The target was a Tubby C-terminal domain-containing protein from Bacillales.

Target sequence: MQKYTYSPPKVKASTKLVPVIDGQNRAVCSFKRVYNHFFERLADSLLGFDYVVQLDVLSSDGRLRFRGKKLPRWGRTQYEITDCSSNETYRITYKSWQAVAPEFRITSNSGEYSVKKEPMGWAAFYDQGVEAARWKMKTTEMFKTYLEIDDHCPIQEPAFFVCLFQCLFYIGK

Starting antibody Fv, numbered sequentially along each chain: VH: EVQLVESGGGLIQPGGSLRLSCAASGLTLSDYGMHWVRQAPGKGLEWVSVLREGGKTYYADSVKGRFTISRNNSKNTLYLQMNSLRAEDTAIYYCARSDNLYLDSWGQGTLVTVSS VL: DIQMTQSPSSVSASVGDRVTITCRASQGIGRFLAWYQQKPGKAPQLLIYAASNLQSGVPPRFSGSGSGTDFTLTITSLQPEDFASYYCQQAYYVSHLTFGGGTKVEIK

The predicted pose of the binder on its target:
Amino acid sequence: MQKYTYSPPKVKASTKLVPVIDGQNRAVCSFKRVYNHFFERLADSLLGFDYVVQLDVLSSDGRLRFRGKKLPRWGRTQYEITDCSSNETYRITYKSWQAVAPEFRITSNSGEYSVKKEPMGWAAFYDQGVEAARWKMKTTEMFKTYLEIDDHCPIQEPAFFVCLFQCLFYIGK
Amino acid sequence: EVQLVESGGGLIQPGGSLRLSCAASGLTLSDYGMHWVRQAPGKGLEWVSVLREGGKTYYADSVKGRFTISRNNSKNTLYLQMNSLRAEDTAIYYCARSDNLYLDSWGQGTLVTVSS
Amino acid sequence: DIQMTQSPSSVSASVGDRVTITCRASQGIGRFLAWYQQKPGKAPQLLIYAASNLQSGVPPRFSGSGSGTDFTLTITSLQPEDFASYYCQQAYYVSHLTFGGGTKVEIK
Repeated sequence: MQKYTYSPPKVKASTKLVPVIDGQNRAVCSFKRVYNHFFERLADSLLGFDYVVQLDVLSSDGRLRFRGKKLPRWGRTQYEITDCSSNETYRITYKSWQAVAPEFRITSNSGEYSVKKEPMGWAAFYDQGVEAARWKMKTTEMFKTYLEIDDHCPIQEPAFFVCLFQCLFYIGK
Repeated sequence: EVQLVESGGGLIQPGGSLRLSCAASGLTLSDYGMHWVRQAPGKGLEWVSVLREGGKTYYADSVKGRFTISRNNSKNTLYLQMNSLRAEDTAIYYCARSDNLYLDSWGQGTLVTVSS
Repeated sequence: DIQMTQSPSSVSASVGDRVTITCRASQGIGRFLAWYQQKPGKAPQLLIYAASNLQSGVPPRFSGSGSGTDFTLTITSLQPEDFASYYCQQAYYVSHLTFGGGTKVEIK
């Protein structure tokens, strides 16, 4: 089990760069929220900070590794994550919806996964029905965030999970 | 406006003790990593200690076992208890805030002189 | 511990000059590096974070570059207020920060 922590900005619309820390107290990647221009940021402020969603996750050397977006559409929200090293895309759609326990399907050329969030608990990422990673943001600790990746998870990059969970459960709501 | 104000420096003999204080305004200390950084006269910056947001403490090897970092949240004040002081501890001691790793706010410093 | 080696230890320069300061880490630190400016008799101030990001209020004549082990701070047109000491600091290992030895920029 690989463990990571980070502290997102206290202001949801902030574009400040946030480092992700591993279990050995090392900074391993960083992320930021992105607005393409001023009017997107203004519109998001007026509409509750979740209208325009883009997240860039940078590798330790500053290169863009993953980009997450809320897709502009009518109807049920969808998200897309791009692996910028390979151009592989991950489409995130609702698998089933409950008021307090949403479930998501993640599809890509390399596989299919799911995410389920427990009320007041951990969000979990599943590979073929087996929990392979989990994520929790503690609002009582100024949004301090915990990510755990199982050693056998087919995706070992903390940058992927930061992109996924931040888009779904912090900035994308 | 973030302000950090150190106090408690002075002249002390080797083997003595001092407690430094850093009063904070414009921020809540428990929301940030709080550091002590020192600078011997005419020398560079040396990191001394951190109290991280979650309460974990870490120390430079040169002070471990002798110095203790702590805070009082109701007074919004950071402390550095310095015991068994040595001549090489003579420095200006700065209080600094980190927001995501980088020391973006600094106090004016307080001078500690350790001489026999 | 990660050792940070700064060079030169001092530089004499004139107003308008381009000044380059280098910082080398003893191991790879990605881009997790900061630069600080310290004017005589004053506390340090953050100039650059994450190797190349200017802190709010820092003039654009300052720039930072590098990744891994080798980092550079550049002042493209030195101003009178830029005569100061400059320090790099690794932020890769968050439980034990280390500073470079400093570079003093002096008037020629």

All structures and changes in binding described here were predicted, not measured.

The first variant had tryptophan in place of heavy-chain Asn100 and leucine in place of light-chain Tyr93. It was expected to be a far weaker binder than the starting baseline. Tryptophan kept target Pro19 and added Ser7, Val18 and a hydrogen bond to the Leu17 backbone, while leucine kept target Asn25 but lost Arg26. Either that loss or the indole's bulk may have outweighed the gains.

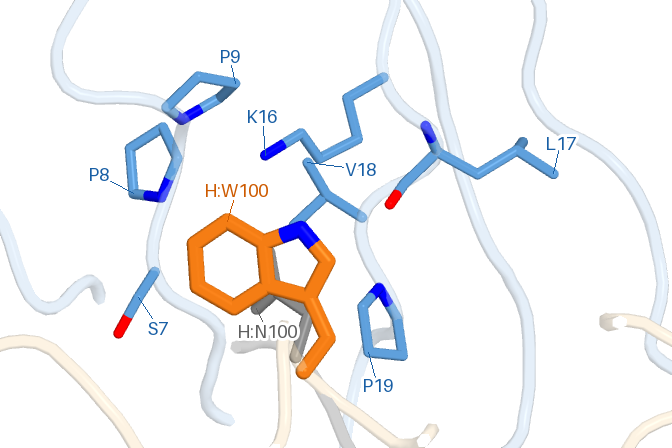
Tryptophan (orange) in place of heavy-chain Asn100 (gray), with target Ser7, Leu17, Val18 and Pro19 in blue. Dashes in these pictures mark polar contacts in a single prediction; a bond that most other predictions lack is treated as absent in the text.

Next, the light chain took serine in place of Gly30, leucine in place of both Phe32 and Val94, and glycine in place of Tyr93. A much weaker binder was predicted, and no reliable complex emerged. Phe32 had rested against target Ala27, Cys29 and Ser60, and Tyr93 against target Asn25 and Arg26, so removing both rings plausibly stripped away support.

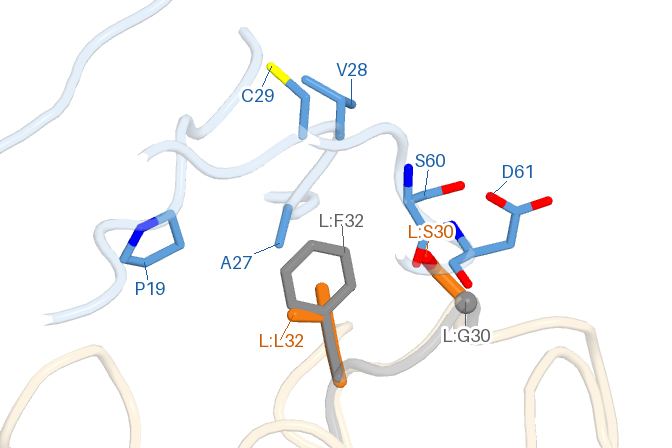
Light-chain leucine in place of Phe32 and serine in place of Gly30, overlaid on the baseline pose near target Ala27, Cys29 and Ser60.

With light-chain leucine in place of Arg31, valine in place of Phe32 and threonine in place of Tyr92, expected binding was far weaker. The original residues had spanned the target's Ser60 loop and its Arg26 to Cys29 stretch. This variant could not be placed with confidence, leaving its contacts unknown.

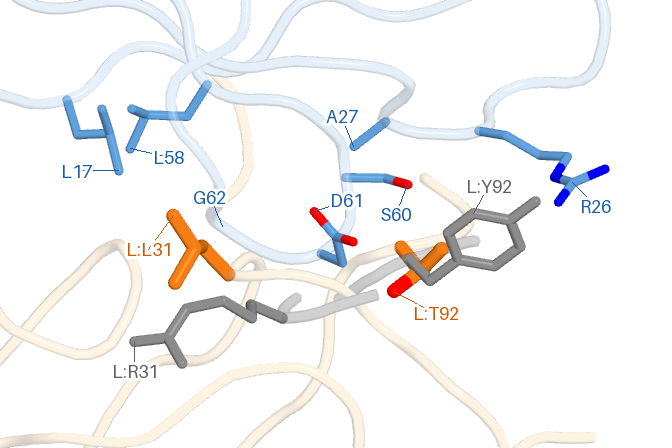
Light-chain leucine in place of Arg31 and threonine in place of Tyr92, near target Arg26, Ala27 and Ser60.

Another light-chain variant combined serine in place of Ala50, methionine in place of Ala91, serine in place of Tyr92 and histidine in place of Tyr93. It was expected to be a much weaker binder. Positions 50 and 91 still only grazed the target. Ser92 kept its backbone bond with target Ala27 but traded ring packing for a hydrogen bond to Arg26, and His93 lost target Asn25. Shrinking both tyrosines together may have been costly.

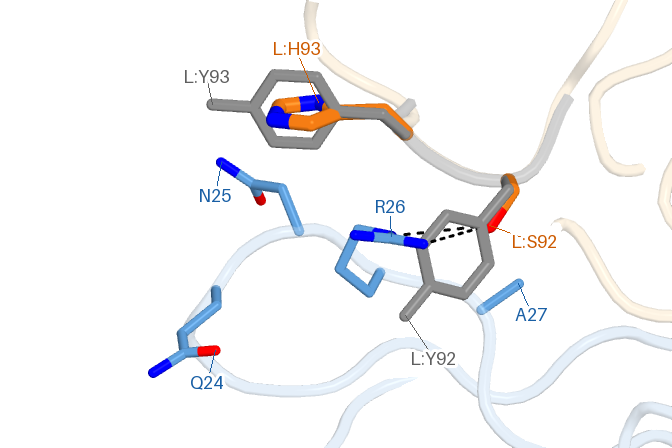
Light-chain serine in place of Tyr92 and histidine in place of Tyr93, beside target Asn25, Arg26 and Ala27.

Glutamine in place of heavy-chain Asn100 came with phenylalanine in place of light-chain Arg31. This variant was expected to be a stronger binder and became the baseline. The longer amide kept target Pro19, reached Val18 and hydrogen-bonded to the Ser7 backbone. Phenylalanine preserved the backbone bond with target Ser60 and the Asp61 contact, adding Leu17, Ser30, Leu58 and Gly62. A ring probably suited that leucine-lined patch better than a charge, though neither substitution was tested alone.

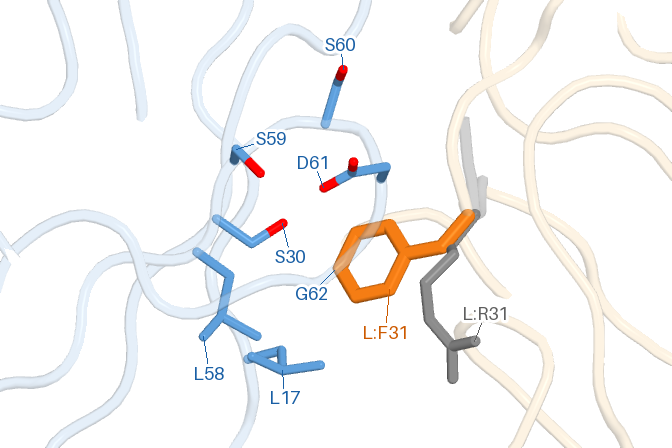
Phenylalanine in place of light-chain Arg31, among target Leu17, Ser30, Leu58 and Ser60.

Glutamate in place of heavy-chain Asp99, with light-chain tyrosine in place of Phe31 and aspartate in place of Ser95, gave a weaker predicted binder. Glutamate retained the salt bridge to target Lys16, and aspartate added a hydrogen bond to target Asn25. Tyrosine hydrogen-bonded to target Ser30 but lost Leu17, so its hydroxyl may have displaced the ring from useful packing.

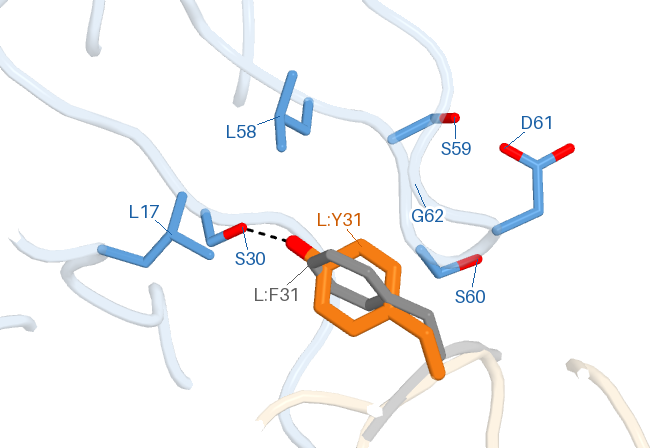
Tyrosine in place of light-chain Phe31, near target Leu17, Ser30 and Leu58.

The light chain then received leucine in place of Phe32 and valine in place of Tyr92, and was expected to make a far weaker binder. Leucine held target Ala27 but not Cys29 or Ser60. Valine kept target Arg26 and the backbone bond with Ala27, while losing the packing there. Leucine, though hydrophobic, apparently could not cover the same surface as a flat ring.

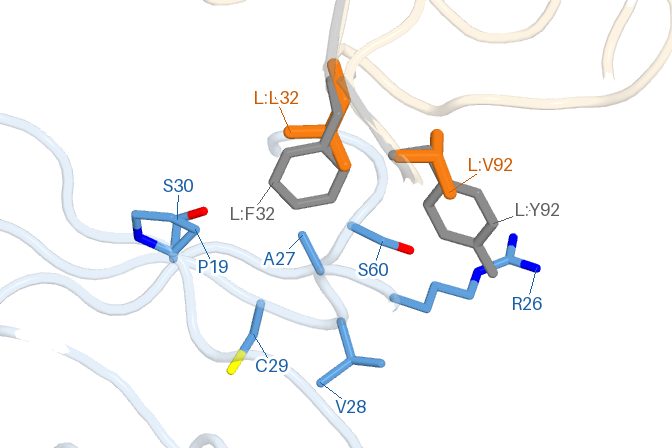
Light-chain leucine in place of Phe32 and valine in place of Tyr92, near target Arg26, Ala27, Cys29 and Ser60.

Leucine in place of heavy-chain Gly54 was combined with light-chain arginine in place of Tyr93 and aspartate in place of Ser95. The prediction was a stronger binder, and all three were carried forward. Where glycine had made no lasting contact, leucine lay against target Glu141 and Lys144, presumably along their aliphatic stems. Arginine kept target Arg26 and hydrogen-bonded to the Gln24 backbone. Aspartate again bonded to target Asn25, although it had also appeared in a losing variant.

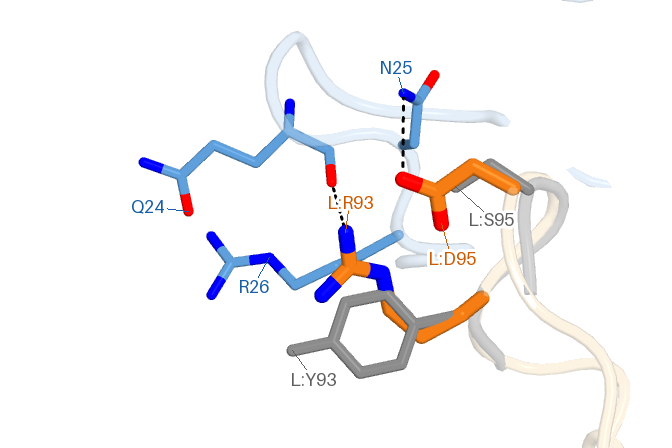
Light-chain arginine in place of Tyr93 and aspartate in place of Ser95, beside target Gln24, Asn25 and Arg26.

Heavy-chain alanine in place of Ser30 and phenylalanine in place of Tyr58 accompanied light-chain tryptophan in place of Phe31 and asparagine in place of Phe32. Predicted binding weakened sharply, with no trustworthy pose. The substitutions removed the hydroxyl that had bonded to target Asn25 and altered both rings beside target Ser60, any of which could have mattered.

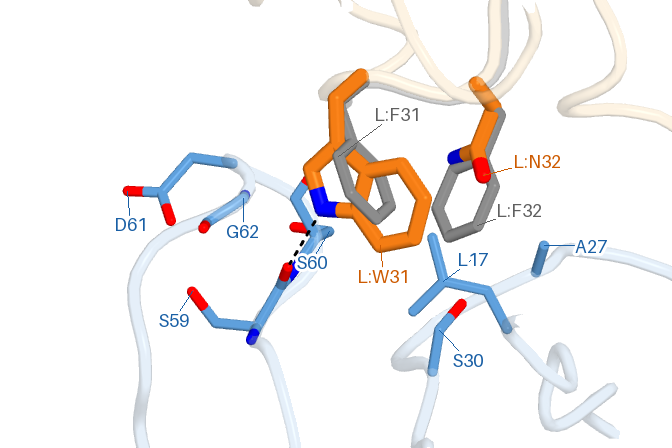
Light-chain tryptophan in place of Phe31 and asparagine in place of Phe32, near target Leu17, Ala27 and Ser60.

A heavy-chain variant with methionine in place of Leu54 and glutamate in place of Asp99 was expected to be a weaker binder. Methionine touched target Glu141 but lost Lys144, suggesting that the flexible chain fitted less snugly. Glutamate still paired with target Lys16, so its contacts revealed no penalty.

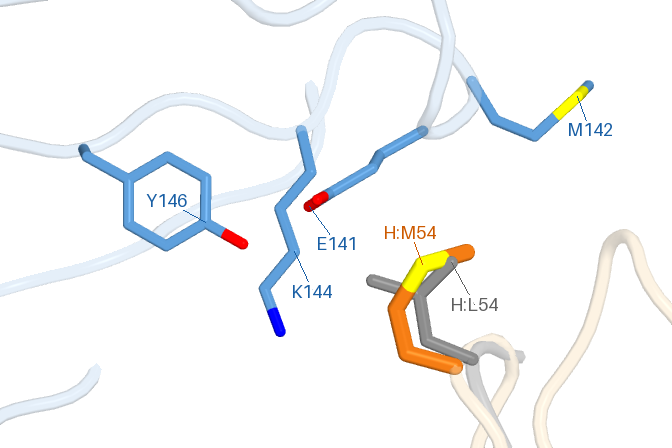
Methionine in place of heavy-chain Leu54, near target Glu141 and Lys144.

Lysine in place of heavy-chain Asp31 and glutamine in place of light-chain Gly30 made for a weaker expected binder. Lysine kept the contacts with target Lys10 and Met142, but may have put like charges close together. Glutamine settled against target Ser60, while light-chain Phe32 lost that residue and light-chain Phe31 lost target Leu17, hinting at crowding.

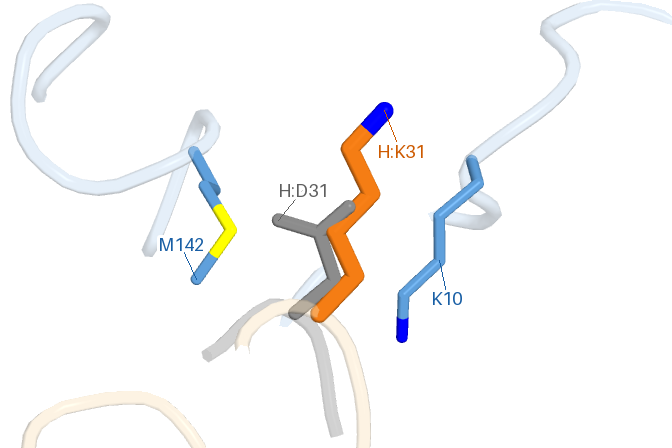
Lysine in place of heavy-chain Asp31, beside target Lys10 and Met142.

With light-chain isoleucine in place of Tyr92 and asparagine in place of Val94, the Fv was expected to bind about as well as the baseline, which stayed. These positions lost packing against target Arg26, Ile21 and Asn25, yet kept their backbone bonds with Ala27 and Asn25. New hydrogen bonds from light-chain Gln27 and Gly28 to target Arg26 may have compensated.

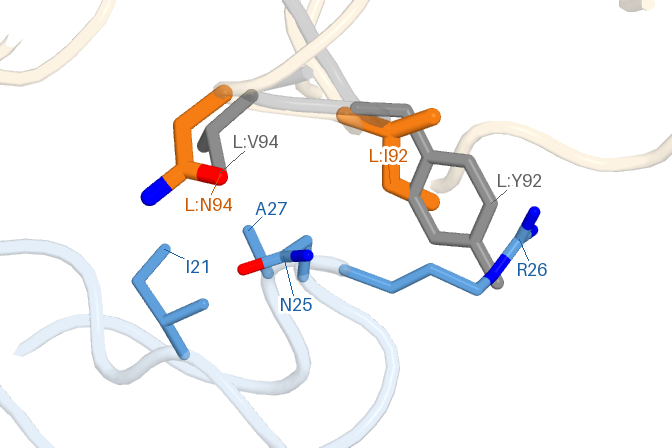
Light-chain isoleucine in place of Tyr92 and asparagine in place of Val94, near target Ile21, Asn25 and Ala27.

On the heavy chain, methionine in place of Asp31 and phenylalanine in place of Leu54 left predicted binding essentially unchanged, and neither was kept. Both preserved the old contacts, with methionine adding packing against target Lys10 and phenylalanine against target Met142. Extra hydrophobic surface seemed to buy little among these largely charged neighbours.

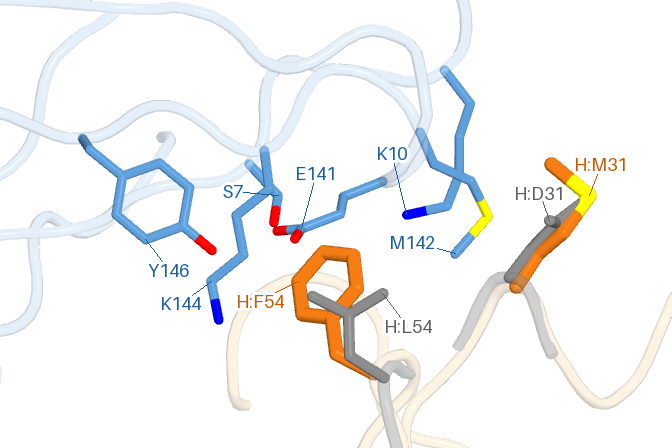
Heavy-chain phenylalanine in place of Leu54 and methionine in place of Asp31, near target Lys10, Glu141 and Met142.

Glutamate in place of both heavy-chain Asp31 and Ser98 came with light-chain tyrosine in place of Asn53 and glutamate in place of Gln55. A stronger binder was expected, and this became the baseline. Light-chain Glu55 formed a new salt bridge with target Lys16, and the tyrosine leaned on target Leu17, which asparagine had only brushed. In the heavy chain, Glu31 kept target Met142 but lost its backbone bond to target Lys10, against which heavy-chain Tyr32 now packed. Heavy-chain Glu98 made no persistent contact. Charge pairing and better coverage of the leucine probably shared the credit.

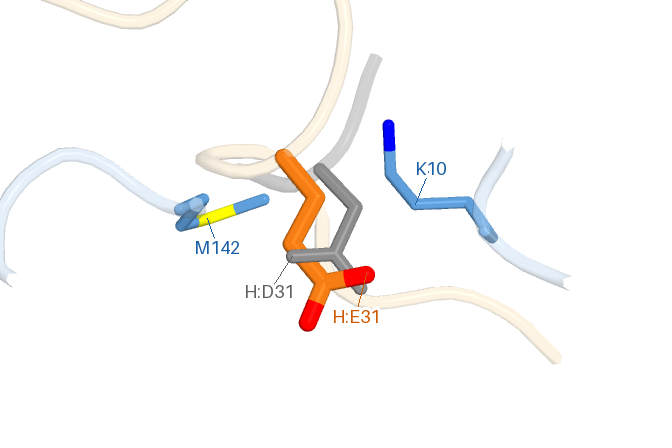
Glutamate in place of heavy-chain Asp31, beside target Lys10 and Met142.

Light-chain leucine in place of Tyr49, tyrosine in place of Ala91 and histidine in place of Val94 yielded a weaker predicted binder. Leucine gave up the framework tyrosine's packing against target Lys16, and heavy-chain Tyr58 lost its bond to target Asn25. Those losses were plausible causes, since histidine reproduced valine's contacts and position 91 remained peripheral.

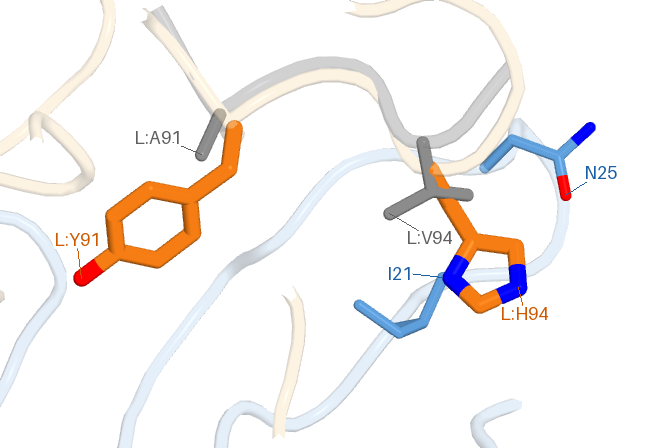
Light-chain histidine in place of Val94 and tyrosine in place of Ala91, near target Ile21 and Asn25.

Isoleucine in place of heavy-chain Leu101, plus alanine in place of light-chain Tyr92, was expected to give a comparable binder, so the baseline stood. Isoleucine still met target Pro19. Alanine lost the ring's packing but kept the backbone bond with target Ala27. The ring therefore looked dispensable, pointing to light-chain Phe32 in the earlier variants that changed both.

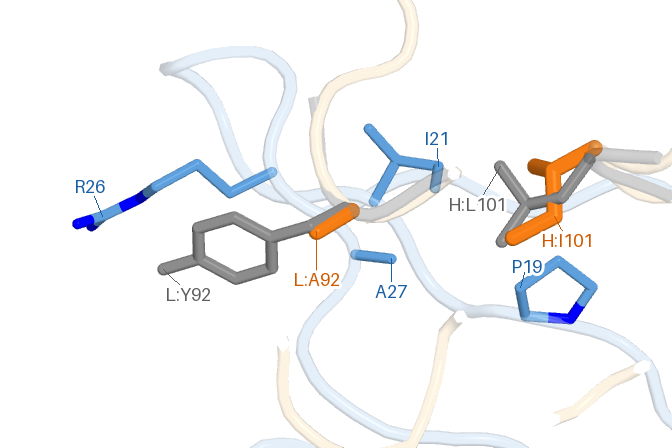
Alanine in place of light-chain Tyr92 and isoleucine in place of heavy-chain Leu101, near target Pro19, Arg26 and Ala27.

Glutamine in place of heavy-chain Tyr32 was joined by light-chain proline in place of Phe31, alanine in place of Tyr49 and leucine in place of Val94. The result was expected to be a far weaker binder. Proline, having no amide hydrogen, lost the backbone bond with target Ser60 and touched only Asp61 and Gly62. Alanine left target Lys16 and glutamine scarcely reached target Lys10, whereas leucine matched valine's contacts. Losing three rings at once likely explained the drop.

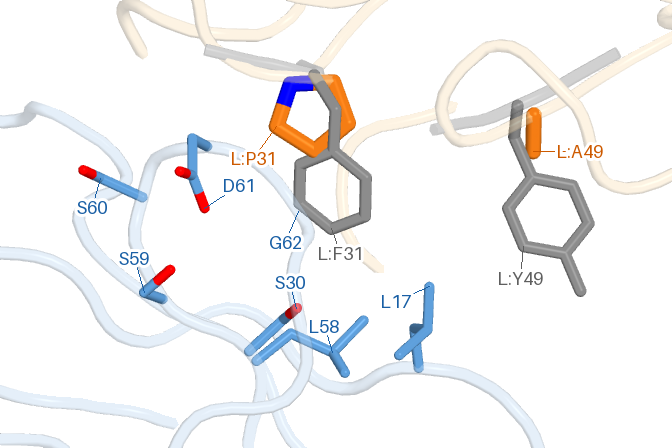
Light-chain proline in place of Phe31 and alanine in place of Tyr49, near target Leu17, Leu58 and Ser60.

The best design carried heavy-chain Glu31, Leu54, Glu98 and Gln100 with light-chain Phe31, Tyr53, Glu55, Arg93 and Asp95. Its interface was modelled confidently, and it was expected to be a far stronger binder than the start.

Final sequence: VH: EVQLVESGGGLIQPGGSLRLSCAASGLTLSEYGMHWVRQAPGKGLEWVSVLRELGKTYYADSVKGRFTISRNNSKNTLYLQMNSLRAEDTAIYYCAREDQLYLDSWGQGTLVTVSS VL: DIQMTQSPSSVSASVGDRVTITCRASQGIGFFLAWYQQKPGKAPQLLIYAASYLESGVPPRFSGSGSGTDFTLTITSLQPEDFASYYCQQAYRVDHLTFGGGTKVEIK

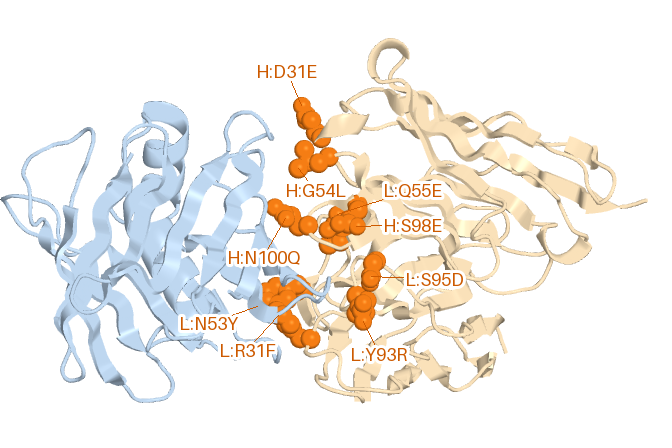
The final complex, with the target pale blue, the binder pale orange and side chains that differ from the start as orange spheres.

Overall, the predictions favored phenylalanines at light-chain 31 and 32, covering the target's Leu17, Leu58, Cys29 and Ser60. They also favored light-chain tyrosines at 49 and 53 and an acid at 55 around target Lys16 and Leu17. Light-chain 92 and 94 seemed to matter mainly through backbone bonds, with polar side chains at 93 and 95 engaging target Gln24 and Asn25. On the heavy chain, the preferences were glutamine at 100, a branched hydrophobe at 101, and leucine or phenylalanine at 54.

Because substitutions always came in groups, each preference remained an inference. The predictions argued most consistently against replacing light-chain Phe32, and also against changing light-chain Phe31, Gly30, Tyr49 or Ala91, or lengthening heavy-chain Asp99.